The nanobody covered a mostly helical surface of a carrier domain-containing protein, where an exposed leucine and methionine lay among polar and charged side chains, beside a loop bearing two aspartates, a proline and an alanine.

Target sequence: MQQRIQEFVIAALAEMNYDTDEVTGDTDLGPAGLDLESLALAELSVQVEDEYGIKFEVEEMESTALMTLDQFTADVARRVAANSAAATAGTAA

Starting nanobody: QLQLVESGGGLVQAGGSMRLSCAASRNIDDFIMGWHRQAPGKQRELVAKIDDGRTYYADSVKGRFTISRDNTKNTVYLQMNSLKVEDTAVYYCAAVDLSSFQLYWGQGTQVTVSS

The predicted pose of the binder on its target:
Amino acid sequence: MQQRIQEFVIAALAEMNYDTDEVTGDTDLGPAGLDLESLALAELSVQVEDEYGIKFEVEEMESTALMTLDQFTADVARRVAANSAAATAGTAA
Amino acid sequence: QLQLVESGGGLVQAGGSMRLSCAASRNIDDFIMGWHRQAPGKQRELVAKIDDGRTYYADSVKGRFTISRDNTKNTVYLQMNSLKVEDTAVYYCAAVDLSSFQLYWGQGTQVTVSS
């Protein structure tokens, strides 16, 4: 799950014209690494929301600028897992 | 809920040193900890961060500032050496909880560097 999310995010960053040749899970998304601009962070959020059916609040994107790719994709994976658990609970009930 | 309280700010002459502290209200082992600053008329900027021993420094402070943490005291430090007038700002402690990805800010502490 997280590995596929990471591949999706890297592809999205490449579409936004970020240099992804050296990107790894340890690469920082903010000033310590890729230094994503606010517009790029917003576009990334929309693409992740659309692909995985999750939703980010504005304040949640501020924390992304302090995260590595691994940390961000772990957050996405946790949100996807929570959605699946909620859907299963609703069906079972 | 995490509370962050900065201390150690004040007035210092250029070329001097100062150490800021950020005391957290609970264990910070699973947090990204960082220092930001906001100078008058400027946007808040990341100065330094520490994540499980990995550190980052803004180019403007590299070699002069050192971030460190003492998990036994739930405290993060910013050692500032060779201070310059342009380092004058309000310094904010920030934390990201890696379990919930919530972002927390301290109240800020003023650092003033006089020539």
């Amino acid at each position: 799950m997280q590995q596929r999310i990471q591949e999706f995010v890297i592809a999205a960053l490449a579409e936004m014209n970020y240099d992804t040749d050296e990107v790894t899970g340890d690469t920082d998304l903010g000033p310590a690494g890729l230094d994503l601009e606010s517009l790029a962070l917003a576009e990334l959020s929309v693409q992740v929301e659309d692909e995985y059916g999750i939703k980010f609040e504005v304040e949640e994107m501020e924390s992304t600028a302090l995260m590595t790719l691994d940390q961000f994709t772990a957050d996405v994976a946790r949100r996807v897992a929570a959605n699946s658990a909620a859907a299963t609970a609703g069906t079972a009930a | 809920q995490l509370q962050l309280v900065e201390s150690g700010g004040g007035l210092v002459q250029a070329g001097g040193s100062m150490r800021l502290s950020c005391a957290a209200s609970r264990n910070i082992d699973d947090f990204i900890m960082g220092w930001h600053r906001q100078a008058p008329g400027k946007q808040r900027e990341l100065v330094a961060k520490i994540d499980d021993g990995r550190t980052y420094y803004a180019d403007s402070v590299k070699g002069r500032f050192t971030i460190s943490r003492d998990n036994t005291k739930n405290t993060v430090y910013l050692q500032m050496n060779s201070l310059k007038v342009e380092d004058t700002a309000v310094y904010y402690c920030a934390a990201v909880d890696l379990s919930s990805f919530q972002l927390y800010w301290g109240q800020g502490t003023q650092v003033t560097v006089s020539s």

All structures and binding effects described here were computed, and only experiments could confirm them. Residues are numbered sequentially along each chain, not by an antibody scheme. The starting nanobody served as the first reference.

The edit Y56N in CDR2 made predicted binding much weaker. The tyrosine had rested against the target's loop residues P31 and A32, whereas the asparagine design could not be placed reliably. A small polar amide was probably a poor substitute for a ring on this nonpolar patch.

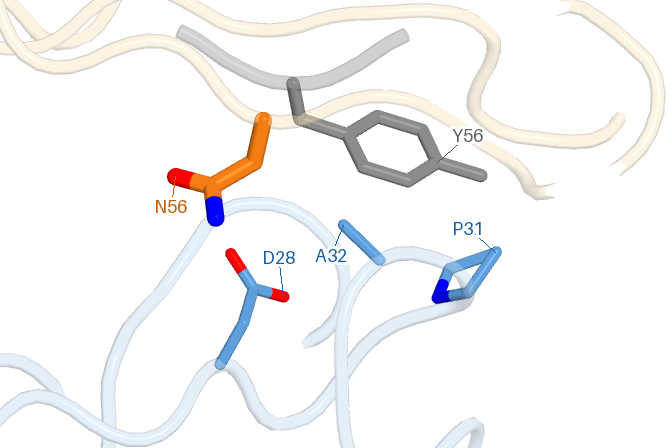
Y56N is shown near target D28, P31 and A32, with the old side chain gray, the new one orange and target residues blue. The close-ups each come from a single predicted structure, whose polar contacts are dashed; the description keeps to bonds found in a majority of the models.

With R54E in CDR2 and L98T in CDR3, predicted affinity fell sharply. R54 had formed a salt bridge with target D26, and L98 had lain against target Q71. No dependable pose emerged. Charge repulsion and lost packing were both plausible causes, but the paired edits could not be separated.

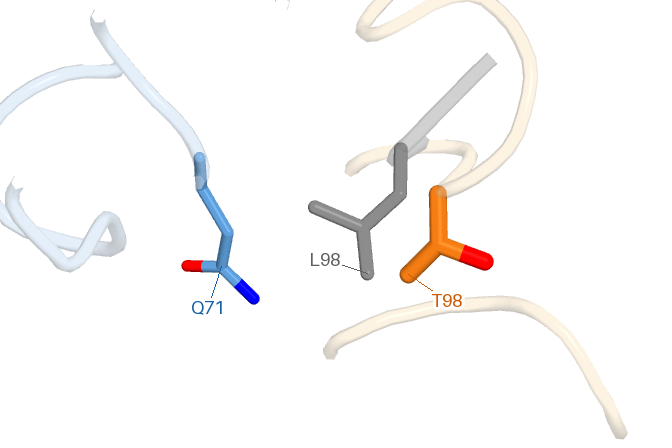
L98T is shown with target Q71.

R54F alone weakened predicted binding. Phenylalanine could not reproduce the salt bridge to target D26, which may have mattered in this reference, although the new complex was too uncertain to inspect.

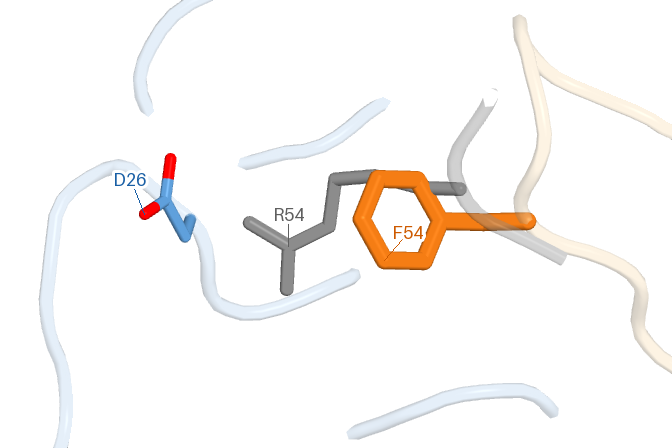
R54F is shown with target D26.

The modelled interface deteriorated greatly with L103G in CDR3. The leucine had covered target E62 and S63 on a helix, and without it the binder found no convincing placement. Glycine presumably gave up that packing and loosened the loop.

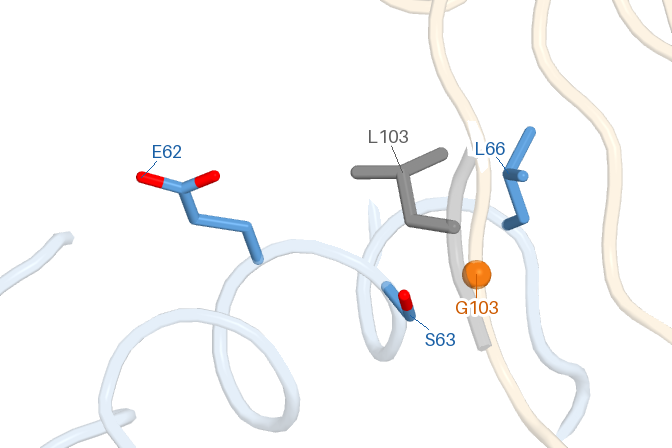
L103G is shown near target E62, S63 and L66.

F101G, also in CDR3, raised predicted affinity. The phenylalanine had contacted target M67, Q71 and D75, while the glycine instead made a backbone hydrogen bond to target S63. Removing the ring may have let the main chain settle against the helix, repaying the lost contacts. This design became the reference.

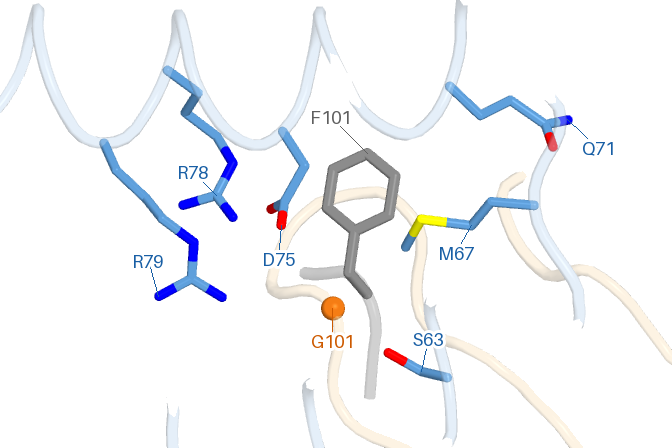
F101G is shown among target S63, M67, Q71 and D75.

On this background, R54T left predicted binding about the same. The arginine now only grazed target D26, T68 and Q71, so there was apparently little to lose. Threonine made no lasting contact, while binder L103 gained one with target E59. The reference kept R54.

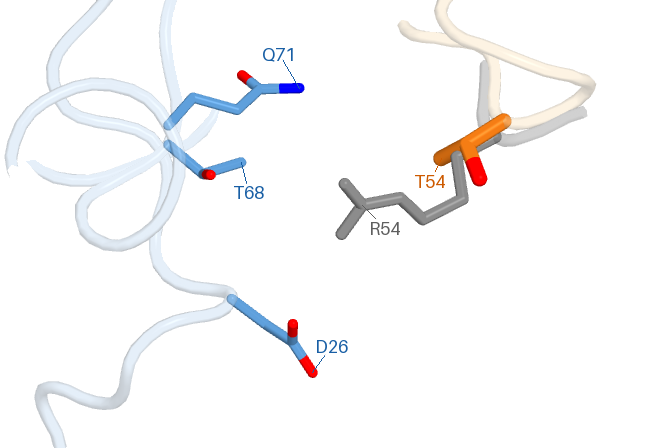
R54T is shown near target D26, T68 and Q71.

Pairing R54K with L103P made predicted binding far weaker. L103 had leaned on target E62, and the edited binder had no trustworthy pose. Lysine preserved the charge at a lightly engaged position, so proline's constraint on the CDR3 backbone seemed the likelier cause, though it was not tested alone.

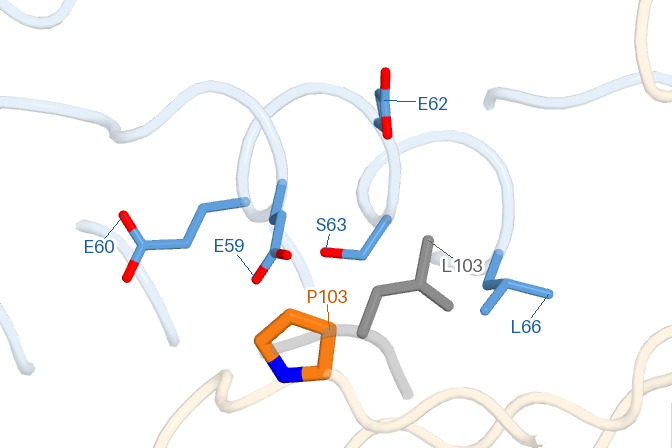
L103P is shown near target E59, E62, S63 and L66.

Predicted affinity was essentially unchanged by S99G in CDR3. Both residues hydrogen-bonded to target R78 through their backbone, suggesting that the serine side chain contributed little. The edit was not kept.

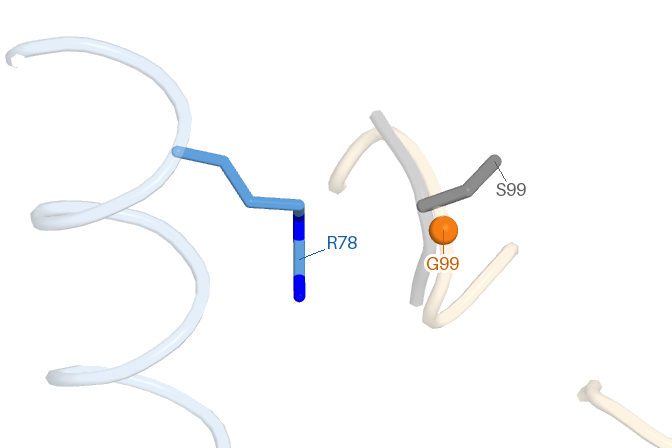
S99G is shown with target R78.

S99W together with L103K caused a steep fall in predicted affinity. The reference had used these positions for the backbone bond to target R78 and for packing against target E62, and the new contacts could not be assigned with confidence. Lysine might have seemed suited to the nearby target glutamates, but either it or the bulky tryptophan may have disturbed the loop's fit.

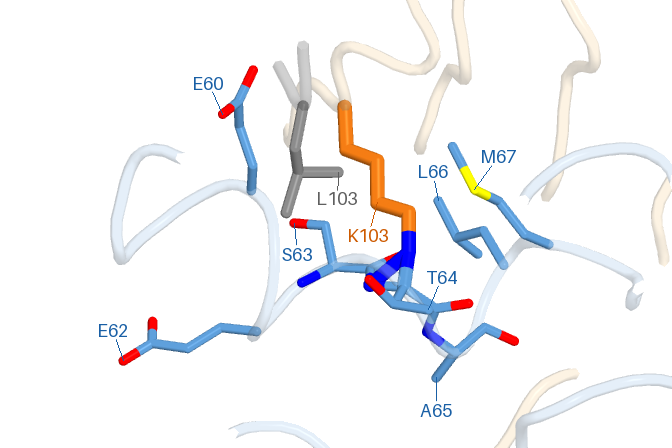
L103K is shown near target E60, E62, S63 and L66.

The modelled interface improved with D51N in CDR2. Aspartate and asparagine both hydrogen-bonded to target Q71, so the contacts did not explain the gain. One possibility was that a neutral amide kept the bond without bringing negative charge close to an acidic target. D51N joined F101G in the reference.

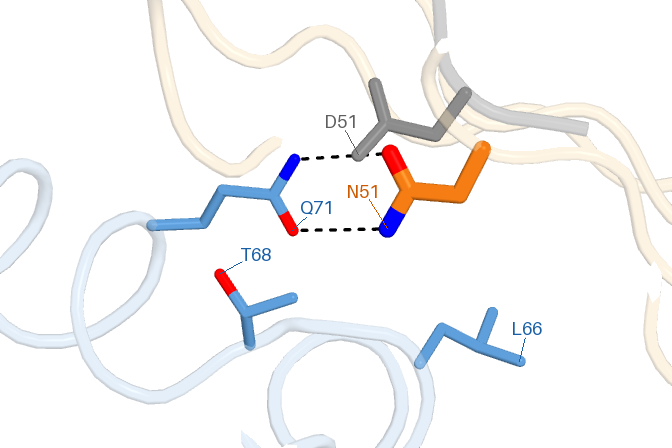
D51N is shown with target L66, T68 and Q71.

F31D in CDR1 and Q102K in CDR3 together strengthened predicted binding. Position 31 had no stable target contact before or after. Q102 had brushed target E60, K102 lightly touched target E60 and S63, and binder K49 gained packing against target L66. A positive charge near the glutamate could have helped, but neither edit could be credited separately. Both were carried into the reference.

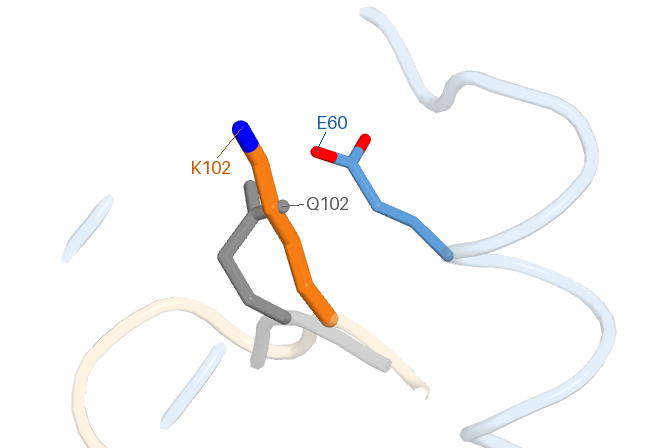
Q102K is shown with target E60.

Y56W made no appreciable difference to predicted affinity. Tryptophan covered target P31 and A32 as tyrosine had, consistent with either aromatic ring suiting the patch. Binder R54, which had re-engaged target D26 in the reference, lost that packing and salt bridge with no evident net cost. The reference retained tyrosine.

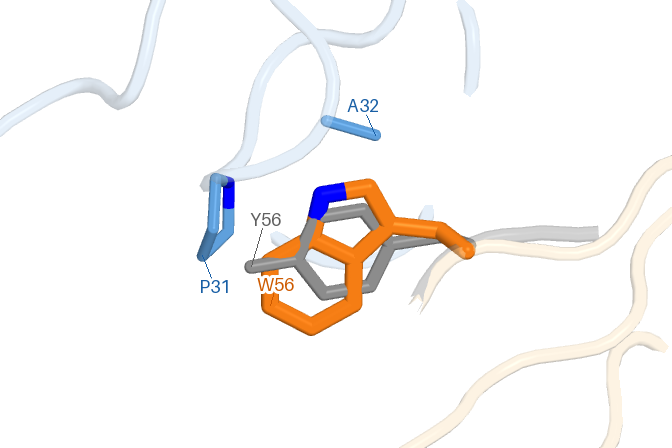
Y56W is shown against target P31 and A32.

With G101I, the modelled interface deteriorated markedly. Isoleucine kept the backbone bond to target S63 and added contacts with target E60, M67 and D75, but binder L103 lost its packing against S63. As with the original phenylalanine, a bulky side chain here touched more of the target yet fared worse than glycine, perhaps because it hindered the seating of CDR3.

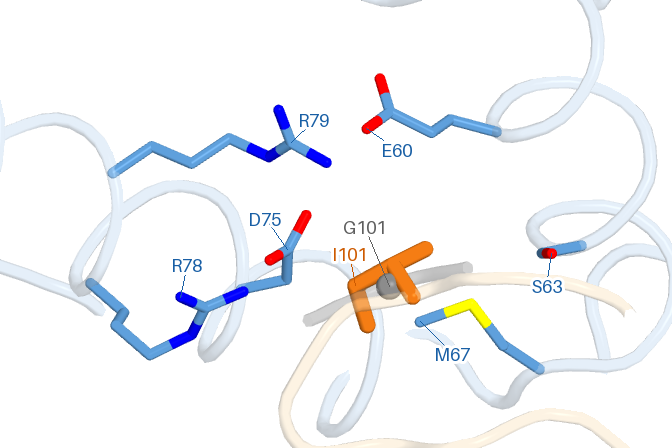
G101I is shown among target E60, S63, M67 and D75.

Predicted binding was much weaker for N51T combined with Y56A. Threonine preserved the hydrogen bond to target Q71 and also packed against it, as did binder I32. Alanine, however, left target P31 uncovered and scarcely reached A32, and binder K49 lost its packing with target L66. The missing ring was the more plausible cause, in line with Y56N, although N51T may have contributed.

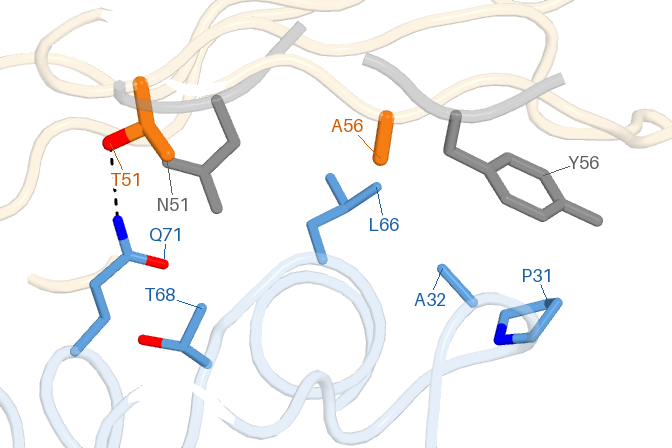
N51T and Y56A are shown with target P31, A32, L66 and Q71.

L98F lowered predicted affinity substantially. Phenylalanine met the same target residues as leucine, M67 and Q71, while binder K102 gained packing with target E60 and binder R54 lost it with target D26. These shifts did not account for so large a drop, though the rigid ring may have fitted less well than leucine.

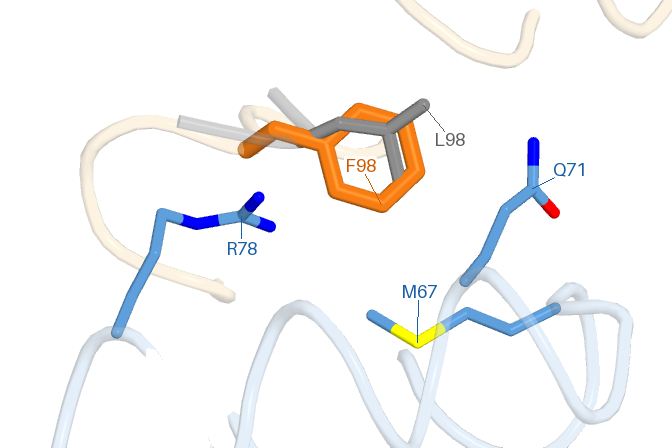
L98F is shown near target M67, Q71 and R78.

V96T in CDR3 gave weaker predicted binding. Valine had sat against target S63 and L66, whereas threonine only skimmed those residues and M67. Because the two side chains are similar in size, the loss probably reflected exchanging a methyl for a hydroxyl beside the target's hydrophobic patch.

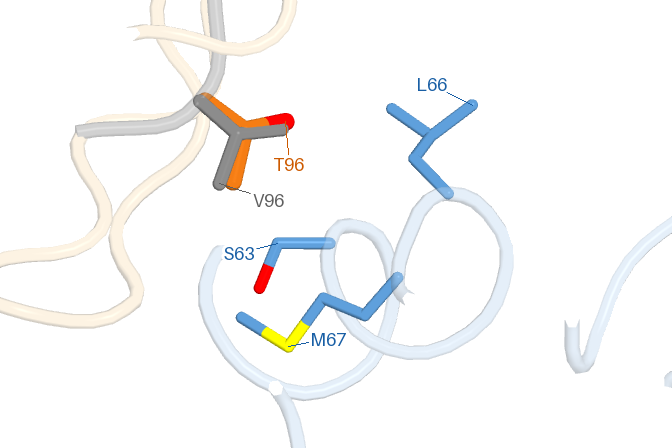
V96T is shown with target S63, L66 and M67.

Predicted affinity fell with Y56I. Isoleucine held on to target A32 but not P31, and binder K49 and R54 lost their packing with target L66 and D26, respectively. Hydrophobicity alone seemed insufficient here, and a broad ring was probably needed to span both loop residues.

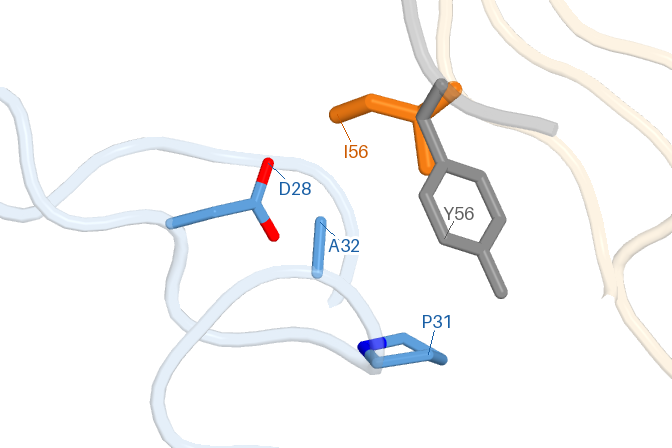
Y56I is shown near target D28, P31 and A32.

When N51V was combined with S99G, the modelled interface deteriorated. Valine lost the hydrogen bond to target Q71 and made only glancing contact, while position 99 stayed marginally in touch with target R78. Binder K49 and R54 again lost their packing, and binder K102 gained some with target E60. Since S99G had been neutral on an earlier reference, the missing hydrogen bond was the likelier explanation.

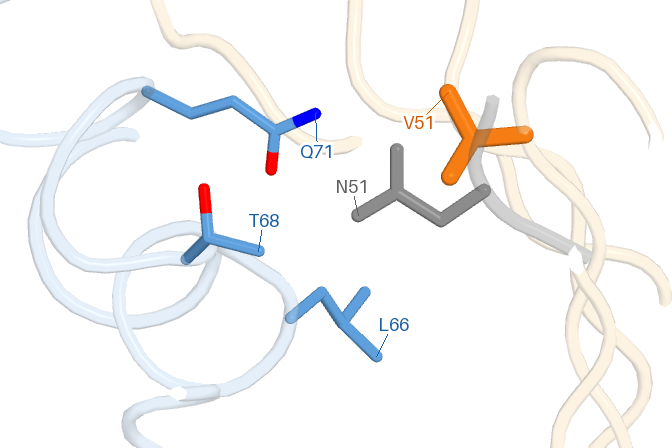
N51V is shown with target L66, T68 and Q71.

The best design overall carried F31D, D51N, F101G and Q102K. Its predicted binding was much stronger than that of the starting nanobody, and its interface was modelled with moderate confidence.

Final nanobody: QLQLVESGGGLVQAGGSMRLSCAASRNIDDDIMGWHRQAPGKQRELVAKINDGRTYYADSVKGRFTISRDNTKNTVYLQMNSLKVEDTAVYYCAAVDLSSGKLYWGQGTQVTVSS

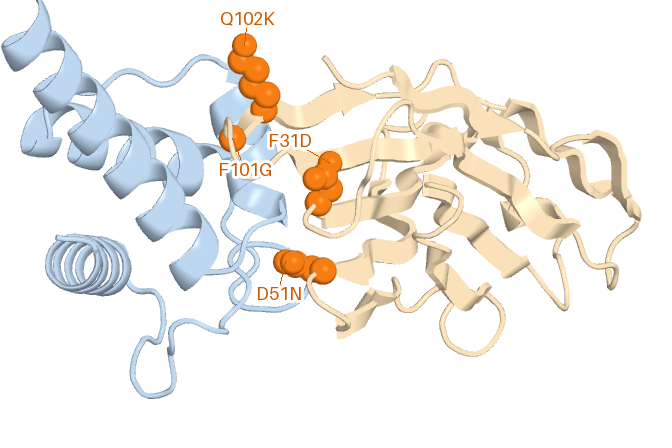
The whole final complex is shown with the target pale blue, the binder pale orange and the side chains that differ from the start as orange spheres.

Taken together, the predictions favored a binder that surrounded target L66 and M67 with aliphatic side chains, supplied here by I32, framework L46, V96 and L98. On the target's loop they favored an aromatic ring, tyrosine or tryptophan, at binder position 56 to cover P31 and A32. At binder position 51, the neutral asparagine was the preferred hydrogen-bond partner for target Q71. Binder K49 formed a salt bridge with target D28 and a hydrogen bond to the backbone of target L66, although, like I32 and L46, it was never edited. The salt bridge from binder R54 to target D26 appeared dispensable in later designs.

In CDR3, the predictions favored glycine at 101, with its backbone bonded to target S63, and leucine at 103 against target E62 and S63. The backbone of binder S100 also reached target R79, and D31 and K102 were supported only as a pair. The changes to avoid in the binder were bulky side chains at 101, phenylalanine at 98, a polar replacement for V96, loss of the ring at 56 and removal of the leucine at 103.